Biochemist: How does a nanobody grip a patch that mixes an aromatic ring, positive charges and polar backbone? Covering the greasy parts risks stripping water from the polar ones. Our target is a bacterial DUF1801 domain-containing protein.

Target sequence: MVALTHGSKSEIQAIRSLILGADPSISEGIKWNAPSFRTTEYFATTNLREKNGVGVVLHLGAKVREIPPGGMTIDDPEKLLQWLAKDRAALALTDMNDFNAKKAAFLGIIRSWITYV

Starting nanobody: QVQLVESGGGLVQAGGSLRLSCAASGYSISSYNMGWFRQAPGKEREGVAAMDGNDGDALYADSVKGRFTISRDKGKNTVYLQMDSLKPEDTATYYCAAAYGGAGFLGYDHWGQGTQVTVSS

This is the structural model for those sequences.
């Protein structure tokens, strides 16, 4: 709701389309009071409180999951992710130009992330 | 004006229990994600438990999972933290917080004043 009245509406819709298009198993819903995306569990939640644009938090849902020692292995050569914990990372998009520059790398990150879901 | 007021802290022996309360005013707790955080002297504040405001699902830090339970009473507009099997390592100031959006322990921008919990060995 808040996101649709914000100046980042185009970016939010682009993020939605990219995440949903990453794999046929992905669906959307509301989790953590924000638009979110899931396969078997929610793994991505929009961060509408991002200072300069819109953010996405990638996670493994509400429950702690077993992951390999040393954490998740996500190929992120452009360093889009800010890791918040071994199973949680954030990224941010400032505008549509930024989204377009990052979308290929972001898509690859999503596809890798959901293998841990 | 959004206000969060914690209560229920105190001194308790190891193995004991406490229940913290967070009375919210100025908004409905169902409109926000509610969380409990703690900070021990010389340490960074850490998330302890969080609750999705919409469906009530809870997330816990590994260090408290199985011992702490977040819950709420929407009629009293109050969030609780039941703390069982307390350890000296749980000694900290505990804060209630609210976030409009964001996953887990992110996005909290409304904070209470804190309540002290001291667990003696």

Structural biologist: Every structure and binding effect we discuss is computed, not measured. Numbering runs sequentially along each chain, without an antibody scheme. Each design is compared with the parent sequence, the best so far.

Initially, the binder's Asn33, Ala50, Asp52, Leu59 and Ala103 surround target Trp32. Its Asp55 and Asp57 form salt bridges with target Lys31, and its Asp109 with target Arg49.

Biochemist: What happens with aspartate 55 to tyrosine and aspartate 57 to tyrosine, in the binder's CDR2?

Structural biologist: Computed binding goes down sharply, and no reliable pose emerges. Neutral rings cannot reproduce the salt bridges to target Lys31, a likely cause. The starting sequence remains the parent.

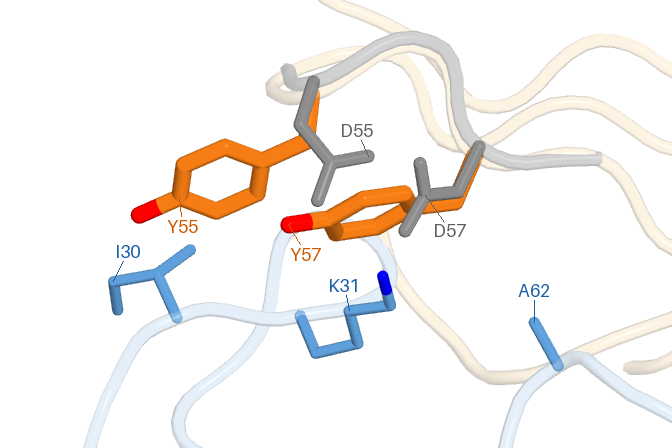
Aspartates 55 and 57 to tyrosine, overlaid on the parent pose near target Lys31 and Ala62, with old side chains gray, new ones orange and target residues blue. In every panel, a dashed line is a polar contact in that particular model; the text follows the consensus of the predictions, so the two can differ.

Biochemist: And in CDR3, tyrosine 100 to tryptophan, glycine 101 to isoleucine, glycine 102 to serine and alanine 103 to glycine?

Structural biologist: Predicted binding is greatly reduced. Binder Tyr100 lies against target Arg49 in the parent, and Ala103 against target Trp32, Thr45 and Val57. Redistributing bulk may reshape the loop, but the docking is too uncertain to tell.

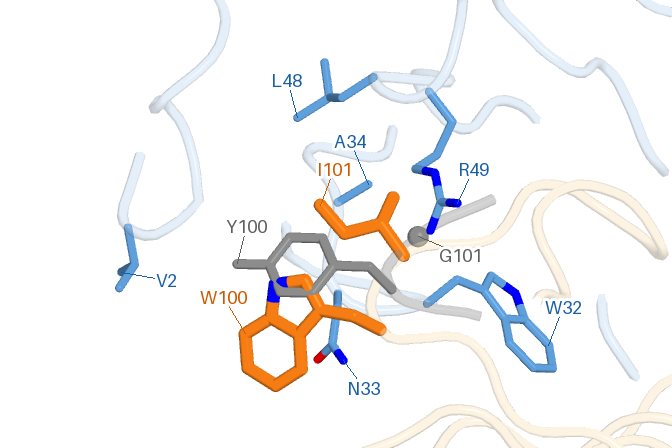
Tyrosine 100 to tryptophan and glycine 101 to isoleucine, near target Trp32, Asn33 and Arg49.

Biochemist: What about glycine 102 to asparagine with glycine 107 to threonine?

Structural biologist: Computed binding goes up, making this the parent sequence. Both CDR3 glycines had little hold on the target. Now Asn102 makes a backbone-to-backbone hydrogen bond with target Trp32, and Thr107 rests against target Arg49, although binder Tyr100 and Ala103 lose some packing. Replacing flexible glycines may also steady the loop.

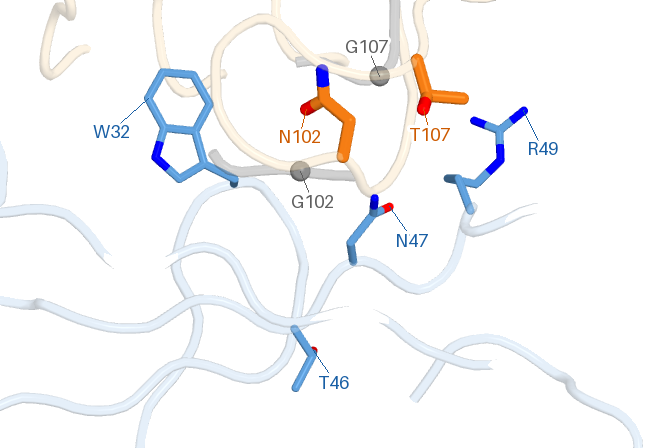
Glycine 102 to asparagine and glycine 107 to threonine, near target Trp32, Asn47 and Arg49.

Biochemist: Take serine 31 to aspartate and asparagine 33 to threonine in CDR1, with aspartate 52 to glutamate and threonine 107 to methionine.

Structural biologist: Predicted binding is much reduced, with no dependable placement. The binder's Asn33 and Asp52 both hydrogen-bond to the backbone of target Trp32 in the parent. Such bonds demand precise reach, which these replacements may upset.

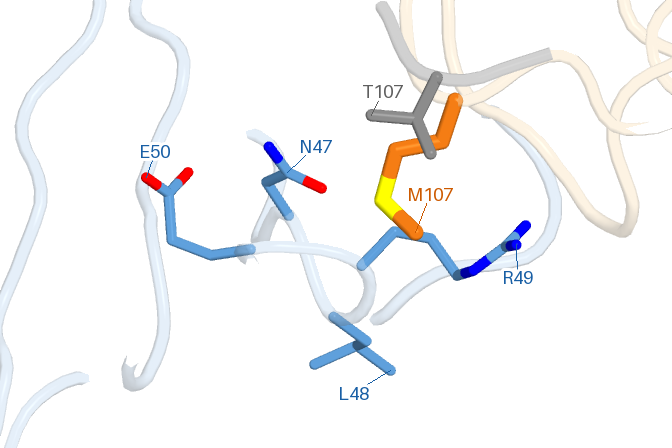
Threonine 107 to methionine, overlaid on the parent pose near target Asn47 and Arg49.

Biochemist: How about glycine 101 to valine and glycine 104 to leucine?

Structural biologist: Predicted binding is essentially unchanged, so the parent stays. Where the glycines only brushed the surface, Val101 meets target Val2, Asn33 and Arg49, and Leu104 covers target Trp32, Thr45 and Val57. Losses may offset this: binder Ala103 leaves target Thr45, and binder Asp52 gives up a salt bridge to target Lys31.

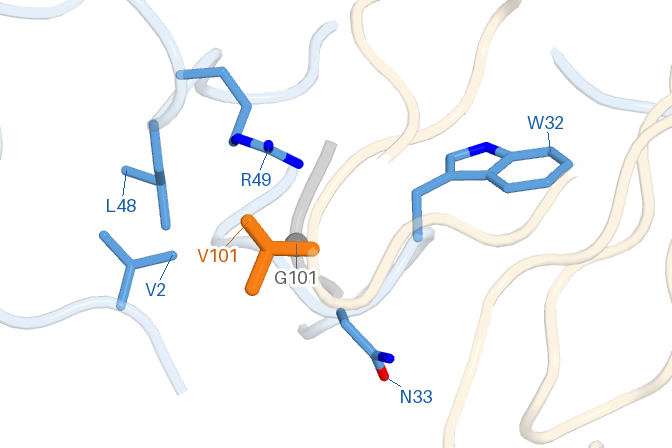
Glycine 101 to valine, near target Val2, Asn33 and Arg49.

Biochemist: And aspartate 57 to leucine with tyrosine 100 to isoleucine?

Structural biologist: Computed binding goes down steeply, leaving the pose unresolved. Leucine resembles aspartate in shape but lacks the charge that pairs with target Lys31. Removing the binder's ring from target Asn33 could also contribute.

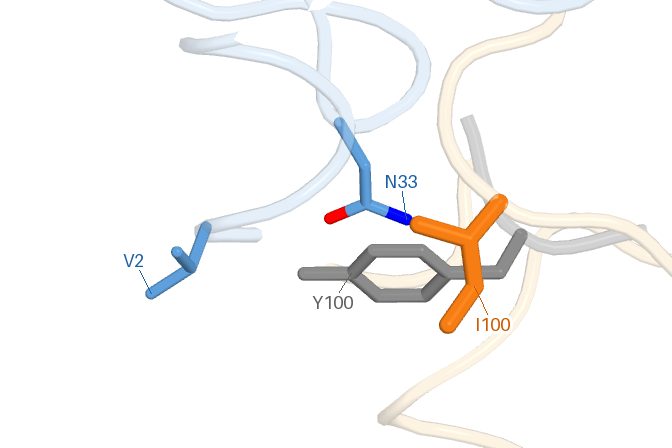
Tyrosine 100 to isoleucine, near target Val2 and Asn33.

Biochemist: Consider tyrosine 32 to leucine, aspartate 52 to proline, leucine 59 to methionine and tyrosine 100 to phenylalanine.

Structural biologist: Predicted binding is heavily reduced, and the nanobody has no clear position. Proline is a suspect, since it can copy neither the salt bridge of binder Asp52 to target Lys31 nor its hydrogen bond to target Trp32. The other replacements cannot be cleared, though.

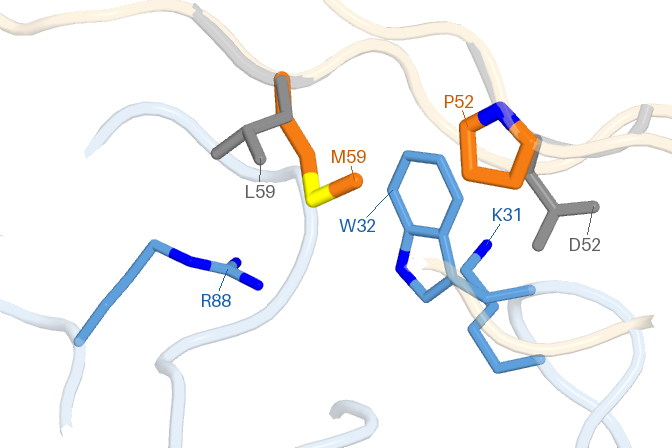
Leucine 59 to methionine and aspartate 52 to proline, overlaid on the parent pose near target Lys31, Trp32 and Arg88.

Biochemist: What do leucine 59 to asparagine and threonine 107 to asparagine do?

Structural biologist: Computed binding goes far down, without a trustworthy complex. In the parent, binder Leu59 leans on target Trp32 and Arg88, and Thr107 on target Arg49. Polar amides probably make poorer packing surfaces there.

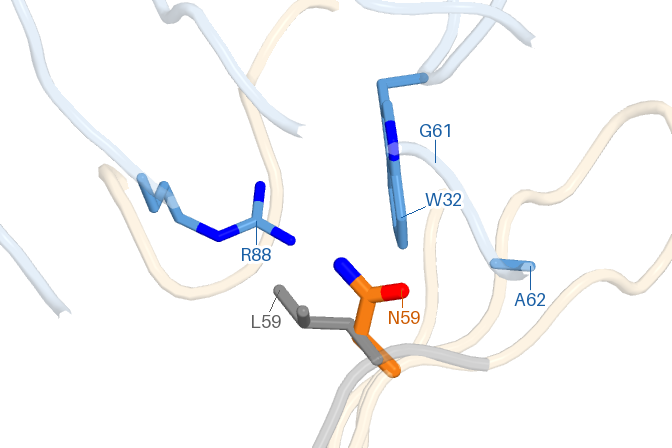
Leucine 59 to asparagine, near target Trp32 and Arg88.

Biochemist: And serine 31 to glutamate, aspartate 52 to asparagine and tyrosine 100 to alanine?

Structural biologist: Predicted binding is greatly reduced, and the arrangement is uncertain. The design removes a charge facing target Lys31 and a ring touching target Asn33. Binder Ser31 bonds to that asparagine through backbone, so its replacement's effect is harder to infer.

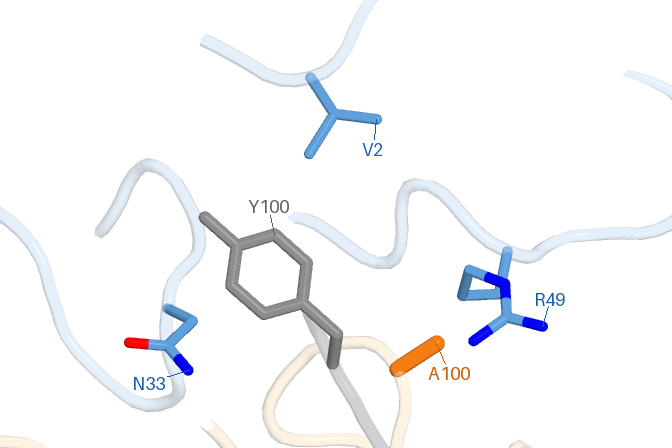
Tyrosine 100 to alanine, overlaid on the parent pose near target Val2, Asn33 and Arg49.

Biochemist: Suppose we have serine 31 to asparagine, aspartate 52 to proline, leucine 59 to aspartate and alanine 103 to threonine.

Structural biologist: Computed binding goes down a long way, with no settled pose. Target Trp32 stands to lose both its hydrogen bond from binder Asp52 and its nonpolar cover from binder Leu59. Placing a carboxylate against that ring is plausibly costly.

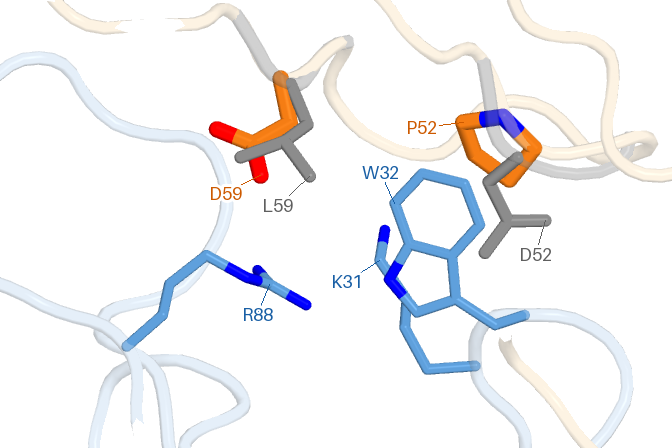
Leucine 59 to aspartate and aspartate 52 to proline, overlaid on the parent pose near target Lys31, Trp32 and Arg88.

Biochemist: What about tyrosine 100 to threonine, glycine 101 to valine, alanine 103 to glycine and glycine 104 to leucine?

Structural biologist: Predicted binding is greatly improved, and this becomes the parent sequence. Binder Val101 packs against target Leu48 and Arg49, taking over the backbone hydrogen bond to Arg49 from position 100, whose backbone now bonds to target Asn33. Gly103 withdraws, while Leu104 covers target Trp32, Thr45 and Val57. Binder Asn102 and framework Asp62 gain bonds to the backbone of target Thr46 and Lys86, respectively.

The valine and leucine made no net difference earlier, so shrinking positions 100, 103 or both probably lets them settle better.

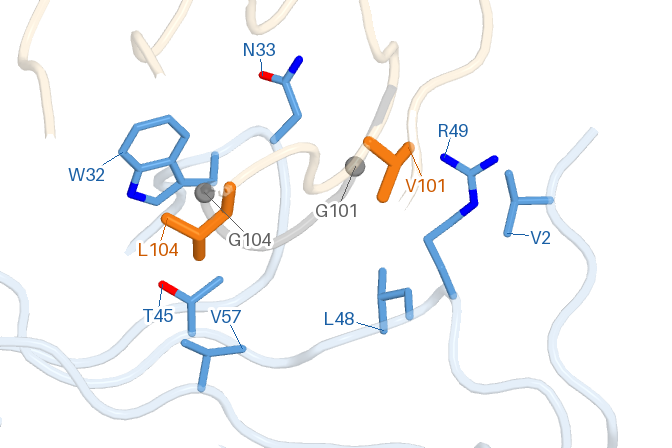
Glycine 101 to valine and glycine 104 to leucine, near target Trp32, Thr45, Arg49 and Val57.

Biochemist: Then aspartate 57 to serine, leucine 106 to phenylalanine and threonine 107 to lysine?

Structural biologist: Computed binding goes down substantially. Binder Ser57 offers target Lys31 only a hydrogen bond in place of a salt bridge. Phe106 gains packing on target Asn47, and Lys107 bonds to the backbone of target Arg49, but brings like charges together. Binder Val101 also loses its bond to that arginine. Poorer charge matching may outweigh the gains.

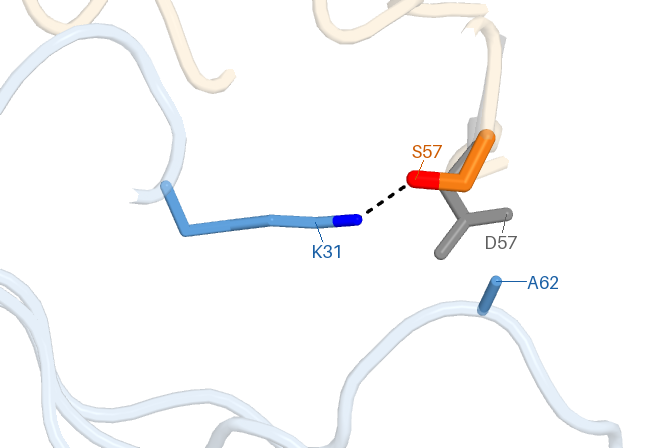
Aspartate 57 to serine, near target Lys31 and Ala62.

Biochemist: How do aspartate 55 to serine, asparagine 102 to tyrosine, leucine 106 to aspartate and aspartate 109 to asparagine fare?

Structural biologist: Predicted binding is severely reduced, and no credible pose remains. The charges pairing with target Lys31 and Arg49 at these positions are gone. So is the binder's Asn102 amide, which bonds to the backbone of target Thr46 and Leu48 in a space that may not fit a ring.

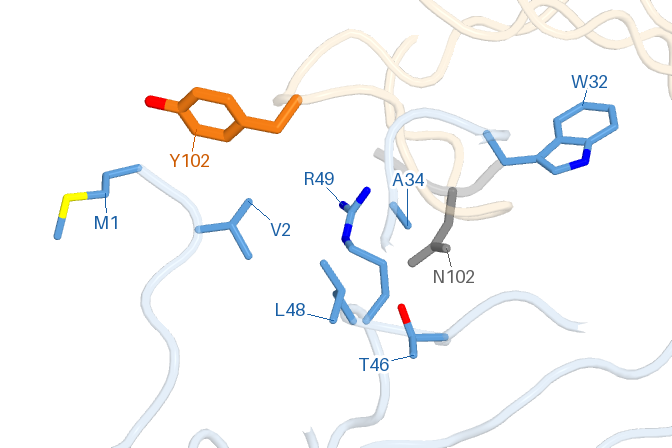
Asparagine 102 to tyrosine, overlaid on the parent pose near target Trp32, Thr46 and Leu48.

Biochemist: And methionine 51 to leucine with leucine 104 to methionine?

Structural biologist: Computed binding holds about level, and the parent is kept. Binder position 51 only grazes target Trp32 either way. Met104 covers target Trp32, Thr45 and Val57 just as leucine does, suggesting that either flexible nonpolar chain suits this patch.

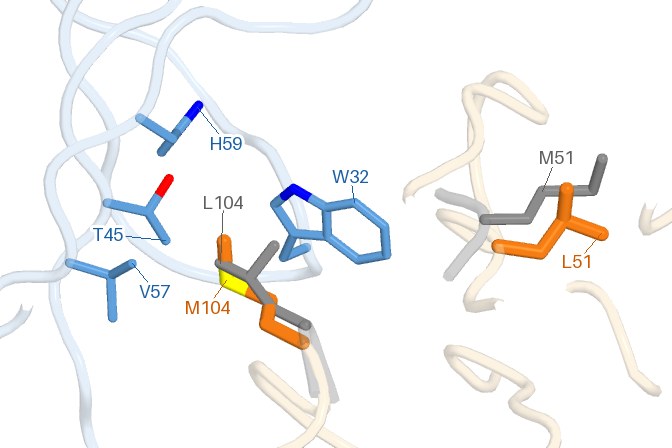
Leucine 104 to methionine and methionine 51 to leucine, near target Trp32, Thr45 and Val57.

Biochemist: What of asparagine 54 to threonine, asparagine 102 to aspartate and leucine 104 to tryptophan?

Structural biologist: Computed binding goes down sharply, with the placement unclear. Binder position 54 is peripheral. However, aspartate at 102 cannot donate side-chain hydrogen bonds to the target's backbone carbonyls, and tryptophan at 104 may crowd target Trp32. Either could be responsible.

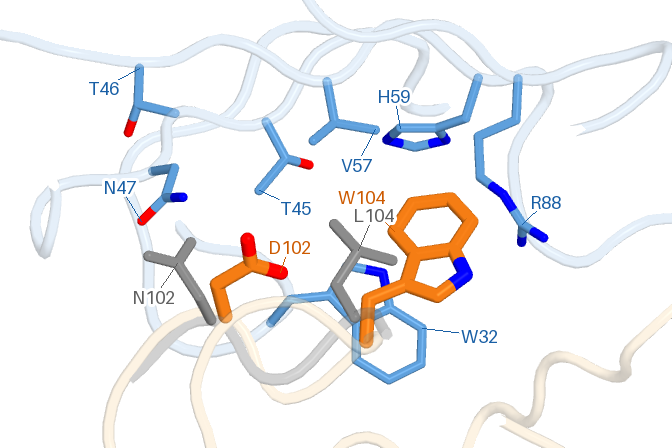
Asparagine 102 to aspartate and leucine 104 to tryptophan, near target Trp32, Thr46 and Val57.

Biochemist: Take asparagine 33 to tyrosine, methionine 51 to tyrosine and leucine 106 to asparagine.

Structural biologist: Predicted binding is much reduced, and no convincing complex forms. Of the original residues, only binder Asn33 engages closely, packing against target Trp32 and bonding to its backbone. A long ring probably cannot keep that geometry.

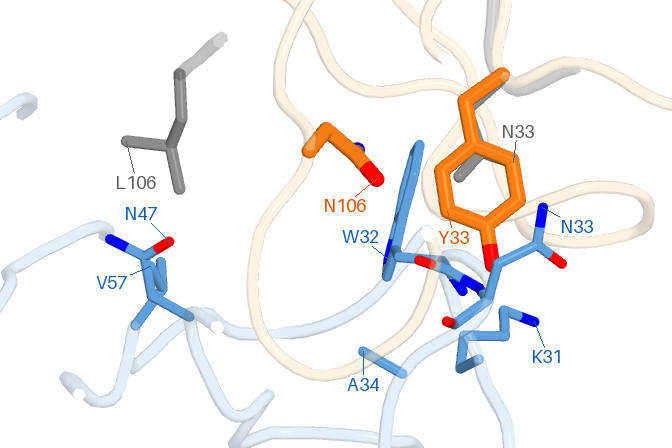
Leucine 106 to asparagine and asparagine 33 to tyrosine, overlaid on the parent pose near target Trp32, Asn47 and Val57.

Biochemist: And valine 101 to tyrosine, leucine 104 to methionine and phenylalanine 105 to leucine?

Structural biologist: Predicted binding is improved, giving a new parent sequence. Binder Tyr101 keeps valine's contacts with target Leu48 and Arg49 and extends to target Val2 and Asn33. Met104 covers the same patch as before. Position 105 eases away from target Arg88, while binder Leu59 regains it and Leu106 reaches target Leu84. The ring's broader coverage is a plausible contributor, though no design isolates it.

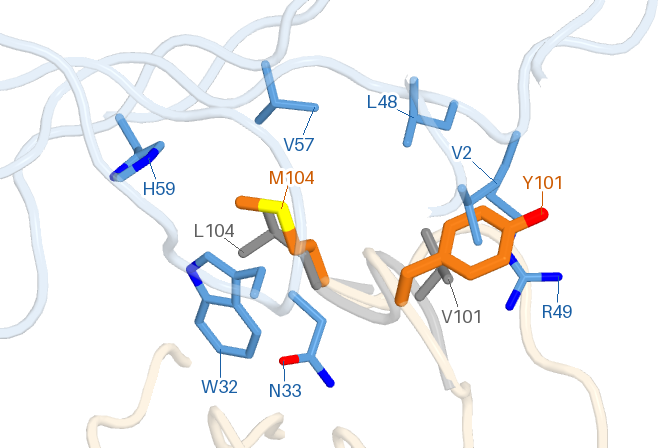
Valine 101 to tyrosine and leucine 104 to methionine, near target Val2, Trp32, Asn33 and Arg49.

Biochemist: What about leucine 59 to tyrosine and alanine 99 to tyrosine?

Structural biologist: Computed binding goes down steeply, without a reliable pose. Binder Leu59 fits against target Trp32 and Arg88, while Ala99 hardly reaches target Arg49. Either ring might crowd the interface or distort the nanobody.

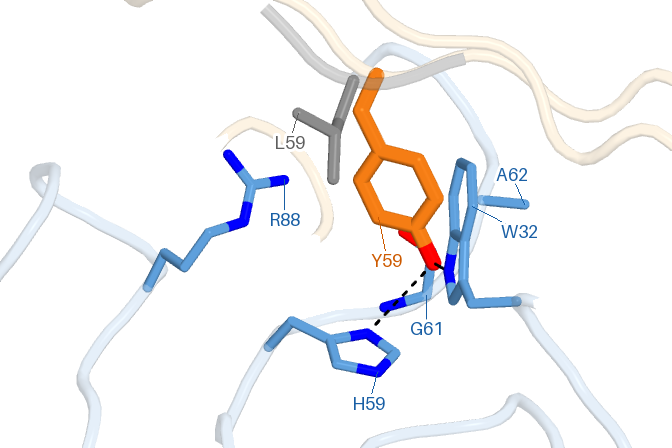
Leucine 59 to tyrosine, near target Trp32 and Arg88.

Biochemist: Which design is best overall?

Structural biologist: The one carrying Thr100, Tyr101, Asn102, Gly103, Met104, Leu105 and Thr107, all in CDR3. Its predicted binding is greatly improved over the start, and its interface is confidently modelled.

Final nanobody: QVQLVESGGGLVQAGGSLRLSCAASGYSISSYNMGWFRQAPGKEREGVAAMDGNDGDALYADSVKGRFTISRDKGKNTVYLQMDSLKPEDTATYYCAAATYNGMLLTYDHWGQGTQVTVSS

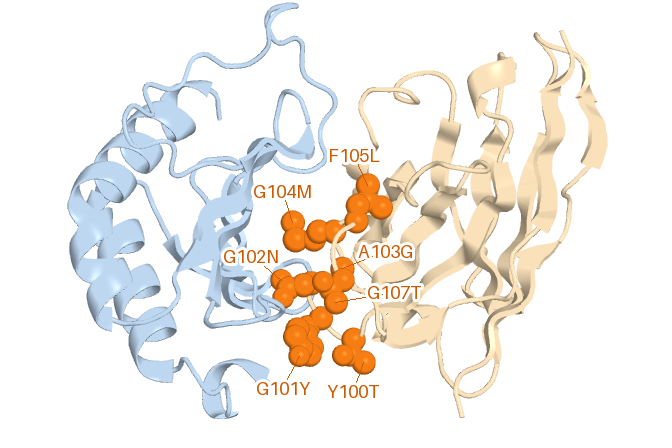
The whole final complex, with target pale blue, binder pale orange and side chains differing from the start as orange spheres.

Biochemist: So what does this target want from a binder?

Structural biologist: The predictions favor enclosing target Trp32 with nonpolar side chains, the binder's Ala50, Leu59 and leucine or methionine at 104, while binder Asn33 and Asp52 bond to its backbone. They favor aspartates at binder positions 55 and 57 for target Lys31, and at 109 for target Arg49. In CDR3, they favor a hydrogen-bond-donating amide at 102, a broad ring at 101, threonine at 107, and small residues at 100 and 103 alongside larger ones at 101 and 104.

They disfavor removing those aspartates, adding positive charge beside target Arg49, and putting polar residues at binder position 59 or large rings at 33, 59, 102 or 104. Because the replacements come in groups, each preference remains an inference.